# Mutating an antibody Fv against a bacterial RNA-binding protein

The target is a bacterial RNA-binding protein, or possibly one domain of it: MTQDQTPARPAPADVIDLQDYLKLAGLVDTGGEAKYLIQSGEVRLNGEVETRRRKKIQRGDRVKLDGQEHVVDF

The starting Fv, with heavy (HC) and light (LC) chains each numbered sequentially: VH: QVQLVQSGAEVKKPGSSVKVSCKASGYDFIYSLTNWVRQAPGQGLEYLGIIYPGVGVVNYNEKFKGRVTITADKSTSTAYMELSSLRSEDTAVYYCARTPDPLSYSGRGMDVWGQGTMVTVSS VL: DVVMTQSPLSLPVTLGQPASISCRSSQSFPEELSKLILYWFQQRPGQSPRRLIYQASIRASGVPDRFSGSGSGTDFTLKISRVEAEDVGVYYCMQKFLGRRTFGQGTKLEIK

Predicted structure:
């Protein structure tokens, strides 16, 4: 049901914003780049064009950009 | 202080492989990105690829697809670049360069560079 | 494929005089995005490259204020207000987009 959030050992994030994933993947350096790519329809999430920068993505999602598909594995 | 120290010069024969190391210190290696760039003698800079060790994501320059492999060892804070099927035109200085944690440091890519590793490919 | 074209490729300058290096991208972006993805690097003789400017105009830490970057869209400029002997080297622009990082050919600055 709820995630265990023990104070001495905080759980890692289970989801992140799509724009932050693009930064972590080295595909963008800034929020402005992420905004441009996502809102221009250049990013597919699980096969569908995604235009929302703050769309939550999770482990196992497939992010496709620039002809390459990345399986999210954090 | 923030530092990238690369392995020493290599002399290789055509058809072989080379693996260059880049040891990071003074920062959190697994939350930063490591870029690889090369420079042939008397020539300009050429990008090879990038790794984010925290999630293991690697992106390659398509020109080198199939010949370059970029990896990281989180326990030793060391990135590696391996180039296979070497040719004489792969003779170059190979550099690693840091992009600091992209969630914390927007727009600050390639801020610290290693000293370079000369790879000479000759018969 | 993106091409970054620098001019001049060779730039002899008298000490104390200004220098200007042009960088043109073959790929256009909206004006504000174009600035976010444009970098300048300096490589002194025998040394590793050094990041000089990021986001088209922001000086990296430790870079003297005689260096300035400007431009947007496809045309960018690096200026040195008064060239010093330590400025000898090769200057590269770079445009970063997606996983691609494309360097210009380089401009070799020399003291004449």
């Amino acid at each position: 049901m709820t995630q265990d959030q023990t104070p001495a050992r905080p759980a890692p994030a289970d989801v992140i914003d799509l724009q932050d994933y693009l930064k972590l993947a080295g595909l963008v350096d800034t929020g402005g780049e992420a905004k441009y790519l996502i809102q221009s329809g250049e990013v597919r999430l699980n096969g569908e064009v995604e235009t929302r920068r703050r769309k939550k993505i999770q482990r196992g999602d497939r992010v496709k950009l620039d002809g390459q598909e990345h399986v999210v594995d954090f | 202080q923030v530092q990238l120290v690369q392995s020493g010069a290599e002399v290789k024969k055509p058809g072989s492989s080379v693996k260059v190391s880049c040891k990071a210190s003074g920062y959190d290696f697994i939350y930063s990105l490591t870029n690889w760039v090369r420079q042939a003698p008397g020539q300009g800079l050429e990008y090879l690829g990038i790794i984010y060790p925290g999630v293991g994501v690697v992106n390659y320059n398509e020109k080198f697809k199939g010949r370059v492999t970029i990896t990281a060892d989180k326990s030793t804070s060391t990135a590696y670049m391996e180039l296979s099927s070497l040719r004489s035109e792969d003779t170059a200085v190979y550099y690693c360069a840091r992009t600091p944690d992209p969630l914390s440091y927007s727009g600050r890519g390639m801020d610290v560079w290693g000293q370079g590793t000369m790879v000479t490919v000759s018969s | 494929d993106v091409v970054m074209t620098q001019s001049p490729l060779s730039l002899p300058v008298t000490l104390g005089q200004p220098a200007s290096i042009s960088c043109r991208s073959s790929q256009s972006f909206p004006e504000e995005l174009s600035k976010l993805i444009l970098y300048w690097f300096q490589q002194r003789p025998g040394q590793s490259p050094r990041r000089l400017i990021y986001q088209a105009s922001i000086r990296a830490s430790g870079v003297p204020d005689r260096f300035s970057g400007s431009g947007s869209g496809t045309d960018f400029t690096l200026k040195i207000s008064r060239v010093e002997a330590e400025d000898v080297g090769v200057y590269y622009c770079m445009q970063k987009f997606l996983g691609r990082r494309t360097f210009g050919q380089g401009t070799k600055l020399e003291i004449k």

Every structure and binding outcome here is a computed prediction, not a measurement.

## Trial 1: LC K96W

LC Lys96 forms salt bridges with target Asp29 and Glu33, packs against Val28 and Asp29, and hydrogen-bonds to the Leu27 backbone. Does K96W impair binding?

No, predicted binding is left intact. Tryptophan keeps only the Asp29 packing, while LC Gly99 gains a backbone hydrogen bond with target Leu27. Either the salt bridges contribute little or new contacts offset their loss.

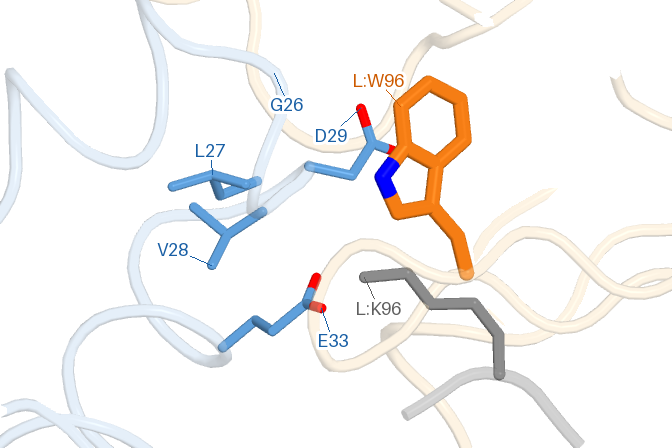
LC K96W near target Leu27, Asp29 and Glu33, with the old side chain gray, the new one orange and target residues blue. In every panel, a dashed line is a polar contact in that particular model; the text counts only contacts that most of the models share.

## Trial 2: HC P102G and LC L98M

HC Pro102 rests on target Lys23 and Leu24, and LC Leu98 on target Leu37, Leu65 and Asp66. Is P102G with L98M a favourable change?

The pair is predicted to be neutral. Glycine makes no lasting contact, while methionine keeps leucine's partners and adds a backbone hydrogen bond with target Leu27. Both mutations may be harmless, or their effects may cancel.

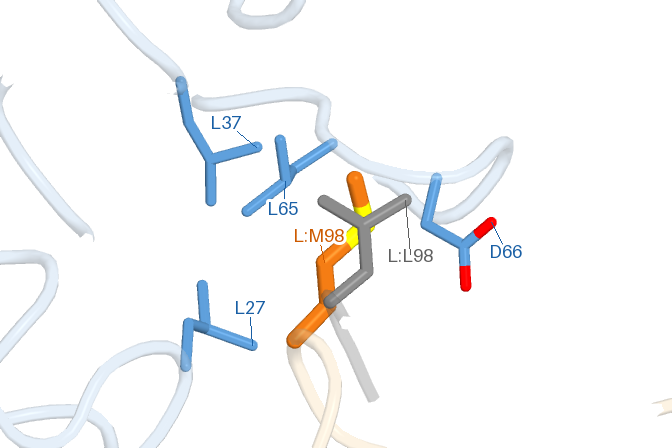
LC L98M beside target Leu27, Leu37, Leu65 and Asp66.

## Trial 3: LC R100Y

LC Arg100 only grazes target Asp66. Is R100Y bad news for binding?

No, the predicted news is neutral. Tyrosine hydrogen-bonds to Asp66, but HC Ser106 loses its bond to the target Asp29 backbone and LC Phe97 leaves target Tyr36. The exchange appears roughly even.

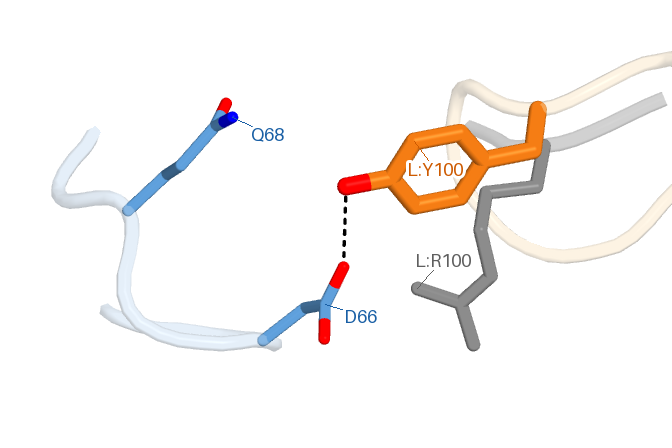
LC R100Y beside target Asp66 and Gln68.

## Trial 4: HC N59Y

HC Asn59 hydrogen-bonds to the backbone of target Ala25. What does N59Y do to complex formation?

It is predicted to leave complex formation unaffected. Tyrosine lies against target Leu27, Asp66 and Gln68 and hydrogen-bonds to Asp66. That may merely repay the loss of the Ala25 bond and of the salt bridge between LC Lys96 and target Asp29.

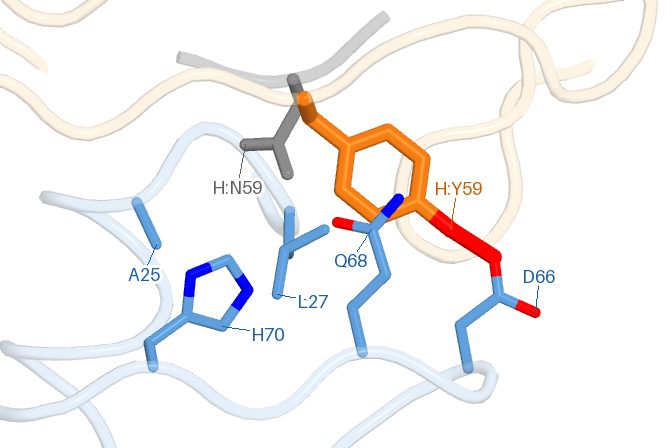
HC N59Y among target Ala25, Leu27, Asp66 and Gln68.

## Trial 5: LC L36N

LC Leu36, in CDR-L1, sits against Gly32 in a target helix. Would the Fv bind better or worse after L36N?

Neither: modelled binding is similar. Asparagine touches target Thr30 instead, suggesting that this position does not require a hydrophobic side chain.

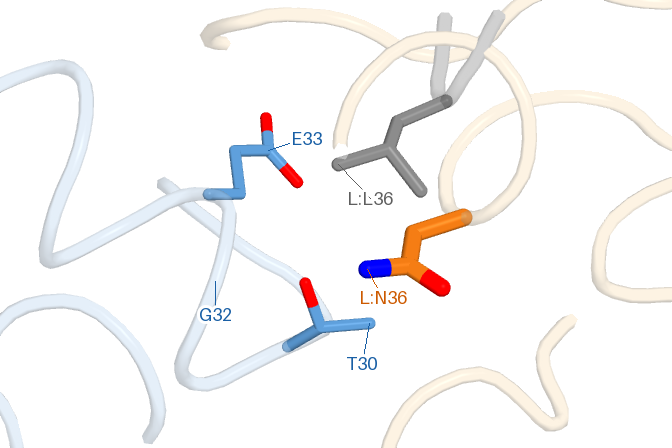
LC L36N near target Thr30, Gly32 and Glu33.

## Trial 6: HC P102E and LC F29D

HC Pro102 contacts target Lys23 and Leu24, while LC Phe29 leans on target Tyr36. Do P102E and F29D together impair binding?

Yes, predicted binding is severely impaired. The complex cannot be placed reliably, so its contacts are unknown. Putting carboxylates into two packing sites is probably costly, especially on a target surface with several acidic residues, but neither mutation can be blamed alone.

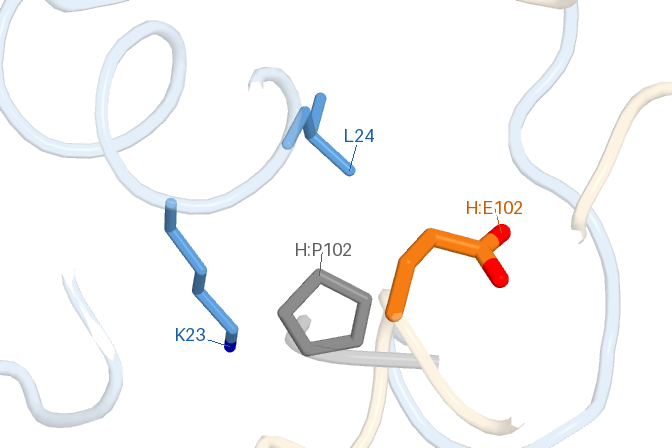
HC P102E with target Lys23 and Leu24.

## Trial 7: HC L103Y

HC Leu103, in CDR-H3, covers the helical target residues Asp20, Lys23 and Leu24. Is L103Y favourable?

It is computed to be neither favourable nor harmful. Tyrosine keeps Asp20 and Lys23, hydrogen-bonds to Asp20 and reaches target Arg9 and Pro10, but gives up Leu24. The wider reach may just balance the lost hydrophobic contact.

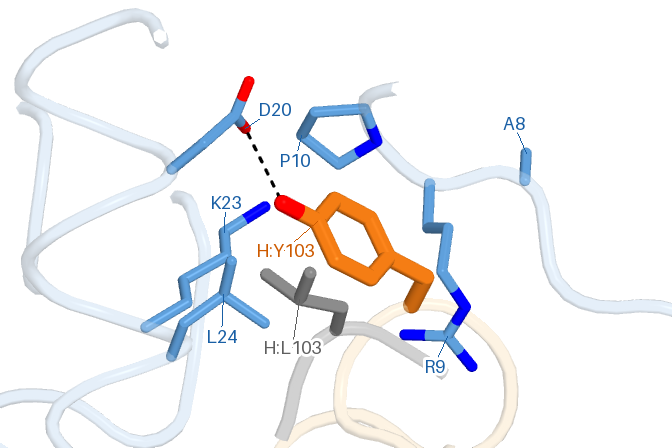
HC L103Y among target Arg9, Pro10, Asp20, Lys23 and Leu24.

## Trial 8: LC L36Y

In the parent sequence, LC Leu36 touches target Gly32. Does L36Y spell trouble for binding?

No, predicted binding holds steady. The ring spans target Thr30, Gly32 and Glu33, while LC Phe97 comes away from target Tyr36 and Leu37. Packing seems to be redistributed without net gain.

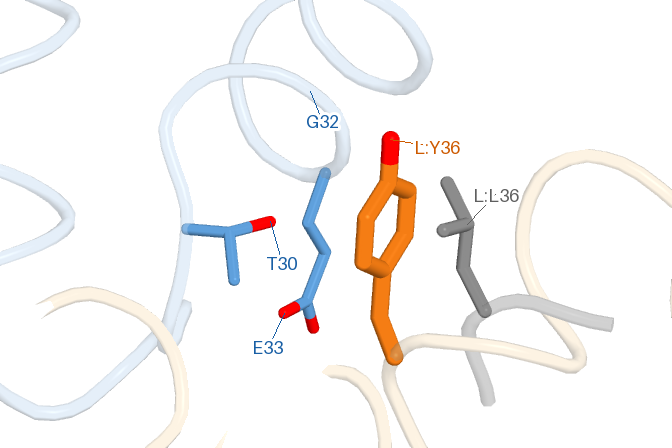
LC L36Y beside target Thr30, Gly32 and Glu33.

## Trial 9: HC N59V

The parent's HC Asn59 bonds to the target Ala25 backbone. How does N59V affect complex formation?

Complex formation is expected to stay about the same. Valine drops the hydrogen bond and nestles against target Leu27. Since tyrosine is also tolerated, that bond looks dispensable.

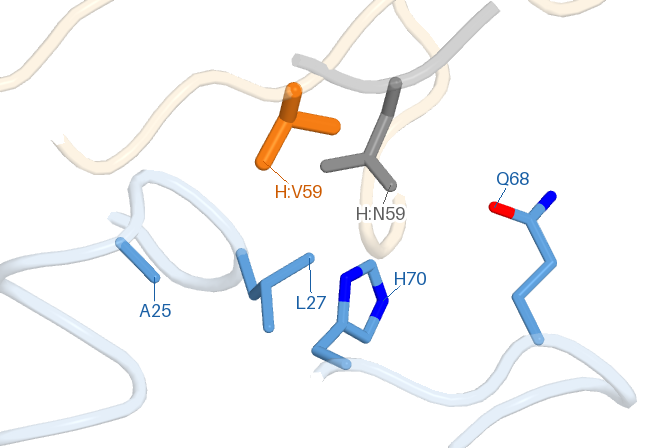
HC N59V near target Ala25, Leu27, Gln68 and His70.

## Trial 10: LC L36V and LC Q55I

LC Leu36 meets target Gly32, and LC Gln55, in CDR-L2, brushes target Thr30. Is binding better or worse after L36V with Q55I?

Neither, according to the prediction. Valine shifts to Thr30, and isoleucine has no persistent target contact. Both positions are probably peripheral, which fits the tolerance of asparagine and tyrosine at LC position 36.

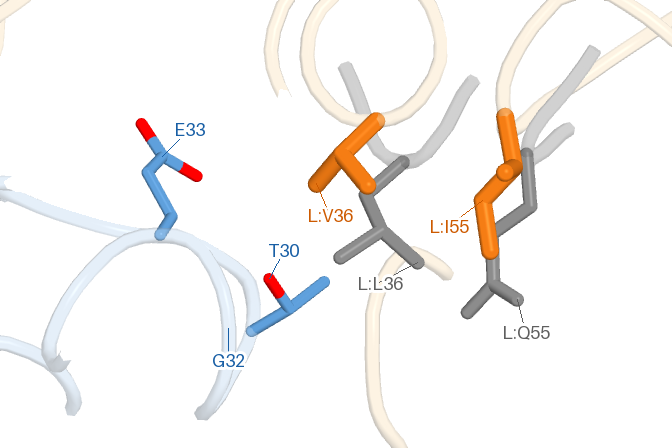
LC L36V and Q55I with target Thr30, Gly32 and Glu33.

## Trial 11: LC K96Y

LC Lys96, in CDR-L3, engages the target loop from Leu27 to Asp29 and pairs its charge with Asp29 and Glu33. Does K96Y weaken binding?

No, modelled binding is preserved. Tyrosine hydrogen-bonds to the target Gly26 and Val28 backbones and packs along Leu27, Val28, Asp29 and Glu33. LC Leu98 and Gly99 also gain backbone hydrogen bonds. As with tryptophan, the charge seems replaceable, and the contacts do not explain why no gain follows.

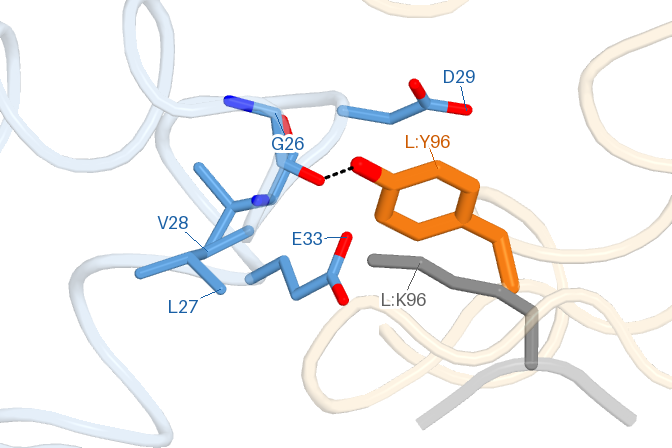
LC K96Y among target Gly26, Leu27, Val28, Asp29 and Glu33.

## Trial 12: LC I37Y

LC Ile37, in CDR-L1, presses against target Glu33. Is I37Y a favourable mutation?

No, it is predicted to be unfavourable. No dependable binding arrangement emerges, so there are no new contacts to interpret. One possibility is that the longer aromatic side chain cannot fit so close to the target helix.

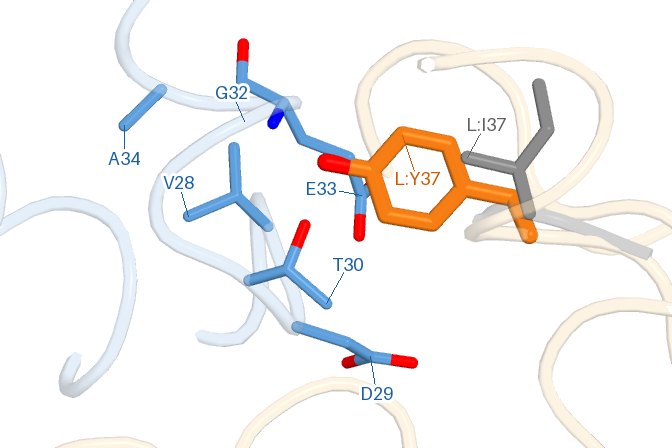
LC I37Y laid onto the parent's pose, near target Asp29, Thr30, Gly32 and Glu33.

## Trial 13: LC K96S

LC Lys96 still bridges target Asp29 and Glu33 and contacts Leu27 and Val28. Is K96S bad news for binding?

No, it is very good news: predicted binding rises sharply, and this variant becomes the parent sequence. Serine hydrogen-bonds to Asp29, and the Fv settles into a shifted pose. LC Glu32 now meets target Tyr36, LC Leu36 meets target Glu33, and LC Gly99 bonds to the target Leu27 backbone. LC Phe97 loses its packing, and HC Ser106 its hydrogen bond.

The Gly99 bond also appears with tryptophan and tyrosine, so it cannot explain the gain alone. More likely, a small polar residue permits a fit that all three large side chains obstruct.

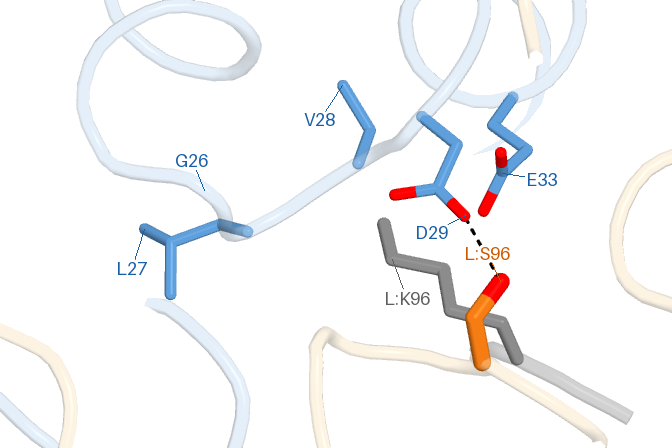
LC K96S near target Leu27, Val28, Asp29 and Glu33.

## Trial 14: LC L33I and LC F97Y

LC Leu33 lies against target Glu33 and Tyr36, and LC Phe97 now only skims target Leu37. What do L33I and F97Y do to complex formation?

Complex formation is predicted to be favoured, and both mutations join the parent sequence. Isoleucine keeps the same partners and tyrosine still only skims Leu37. The contacts therefore leave the gain unexplained, and neither mutation can be credited separately.

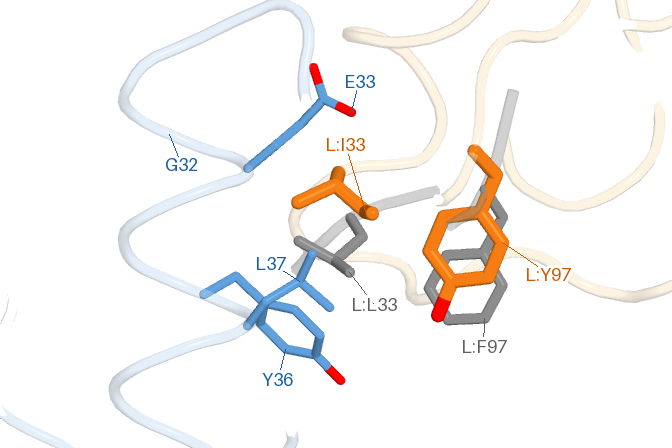
LC L33I and F97Y beside target Glu33, Tyr36 and Leu37.

## Trial 15: HC N59F and LC P30V

HC Asn59 now makes glancing contact with target Ala25, Gly26, Leu27 and His70, and LC Pro30 rests on target Tyr36. Would the Fv bind better or worse after N59F with P30V?

Much worse, the prediction says, so neither is kept. Phenylalanine contacts Leu27 and valine retains Tyr36, but HC Leu33 parts from target Leu24 and HC Ile50 from target Gly26.

Proline may hold CDR-L1 in shape, or the new ring may nudge the HC away. Tyrosine and valine are tolerated at HC position 59, but in the earlier pose, so either mutation could be responsible.

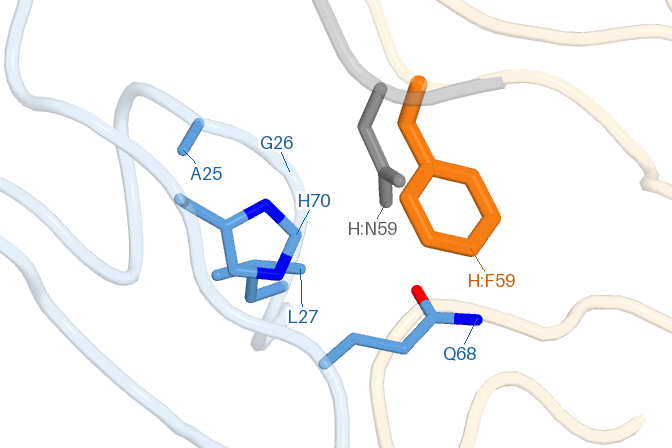
HC N59F among target Ala25, Gly26, Leu27 and His70.

## Trial 16: LC L98K

LC Leu98, in CDR-L3, packs against target Leu37, Leu65 and Asp66. Does L98K impair binding?

No, it improves predicted binding and is carried forward. Lysine keeps those partners, forms salt bridges with target Glu42 and Asp66, and hydrogen-bonds through its backbone to target Glu33. LC Tyr97 closes onto Leu37, while LC Ile37 leaves Glu33.

Lysine's hydrocarbon stem probably stands in for leucine while its charged tip reaches the acids. Methionine, neutral alongside HC P102G, offers similar packing without the charge.

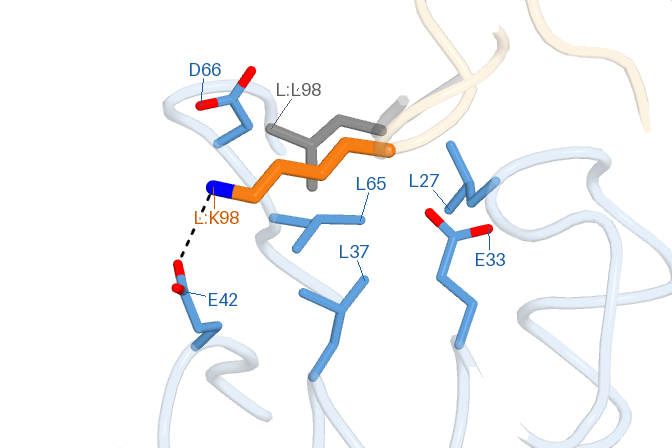
LC L98K among target Glu33, Leu37, Glu42, Leu65 and Asp66.

## What this target wants from a binder

The best design carries LC L33I, K96S, F97Y and L98K, and is predicted to bind far better than the starting Fv.

Its sequence: VH: QVQLVQSGAEVKKPGSSVKVSCKASGYDFIYSLTNWVRQAPGQGLEYLGIIYPGVGVVNYNEKFKGRVTITADKSTSTAYMELSSLRSEDTAVYYCARTPDPLSYSGRGMDVWGQGTMVTVSS VL: DVVMTQSPLSLPVTLGQPASISCRSSQSFPEEISKLILYWFQQRPGQSPRRLIYQASIRASGVPDRFSGSGSGTDFTLKISRVEAEDVGVYYCMQSYKGRRTFGQGTKLEIK

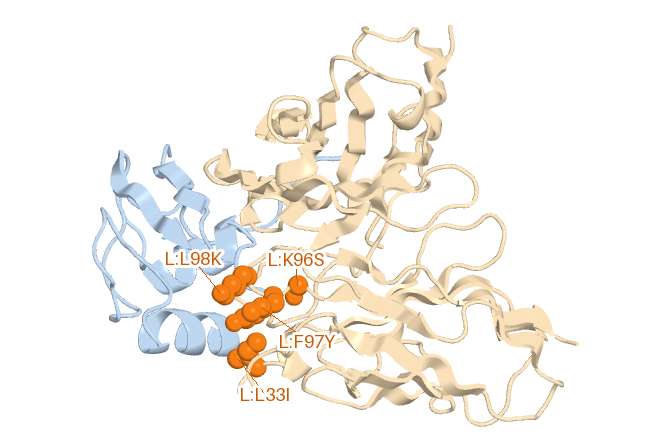
The final complex, with the target pale blue, the binder pale orange and side chains that differ from the start as orange spheres.

The predictions respond most favourably to changes in CDR-L3. They favour a small hydrogen-bonding residue at LC position 96, facing target Asp29, and a long positive side chain at LC position 98, crossing target Leu37 and Leu65 to reach Glu42 and Asp66. Charge seems to help only where the side chain also fits. LC Ile33 and Tyr97 are favoured as a pair.

Around these positions, LC Tyr39, Gly99 and Arg101 and HC Gly107 hydrogen-bond to the target loop from Gly26 to Asp29. Nonpolar or aromatic side chains cover the helices: HC Leu33, Tyr52, Pro102 and Leu103 at target Leu24, and LC Pro30 and Ile33 at target Tyr36. In the starting pose, LC position 36 and HC position 59 accept varied side chains without benefit.

The predictions disfavour tyrosine at LC position 37, acids placed together at HC position 102 and LC position 29, and HC N59F combined with LC P30V.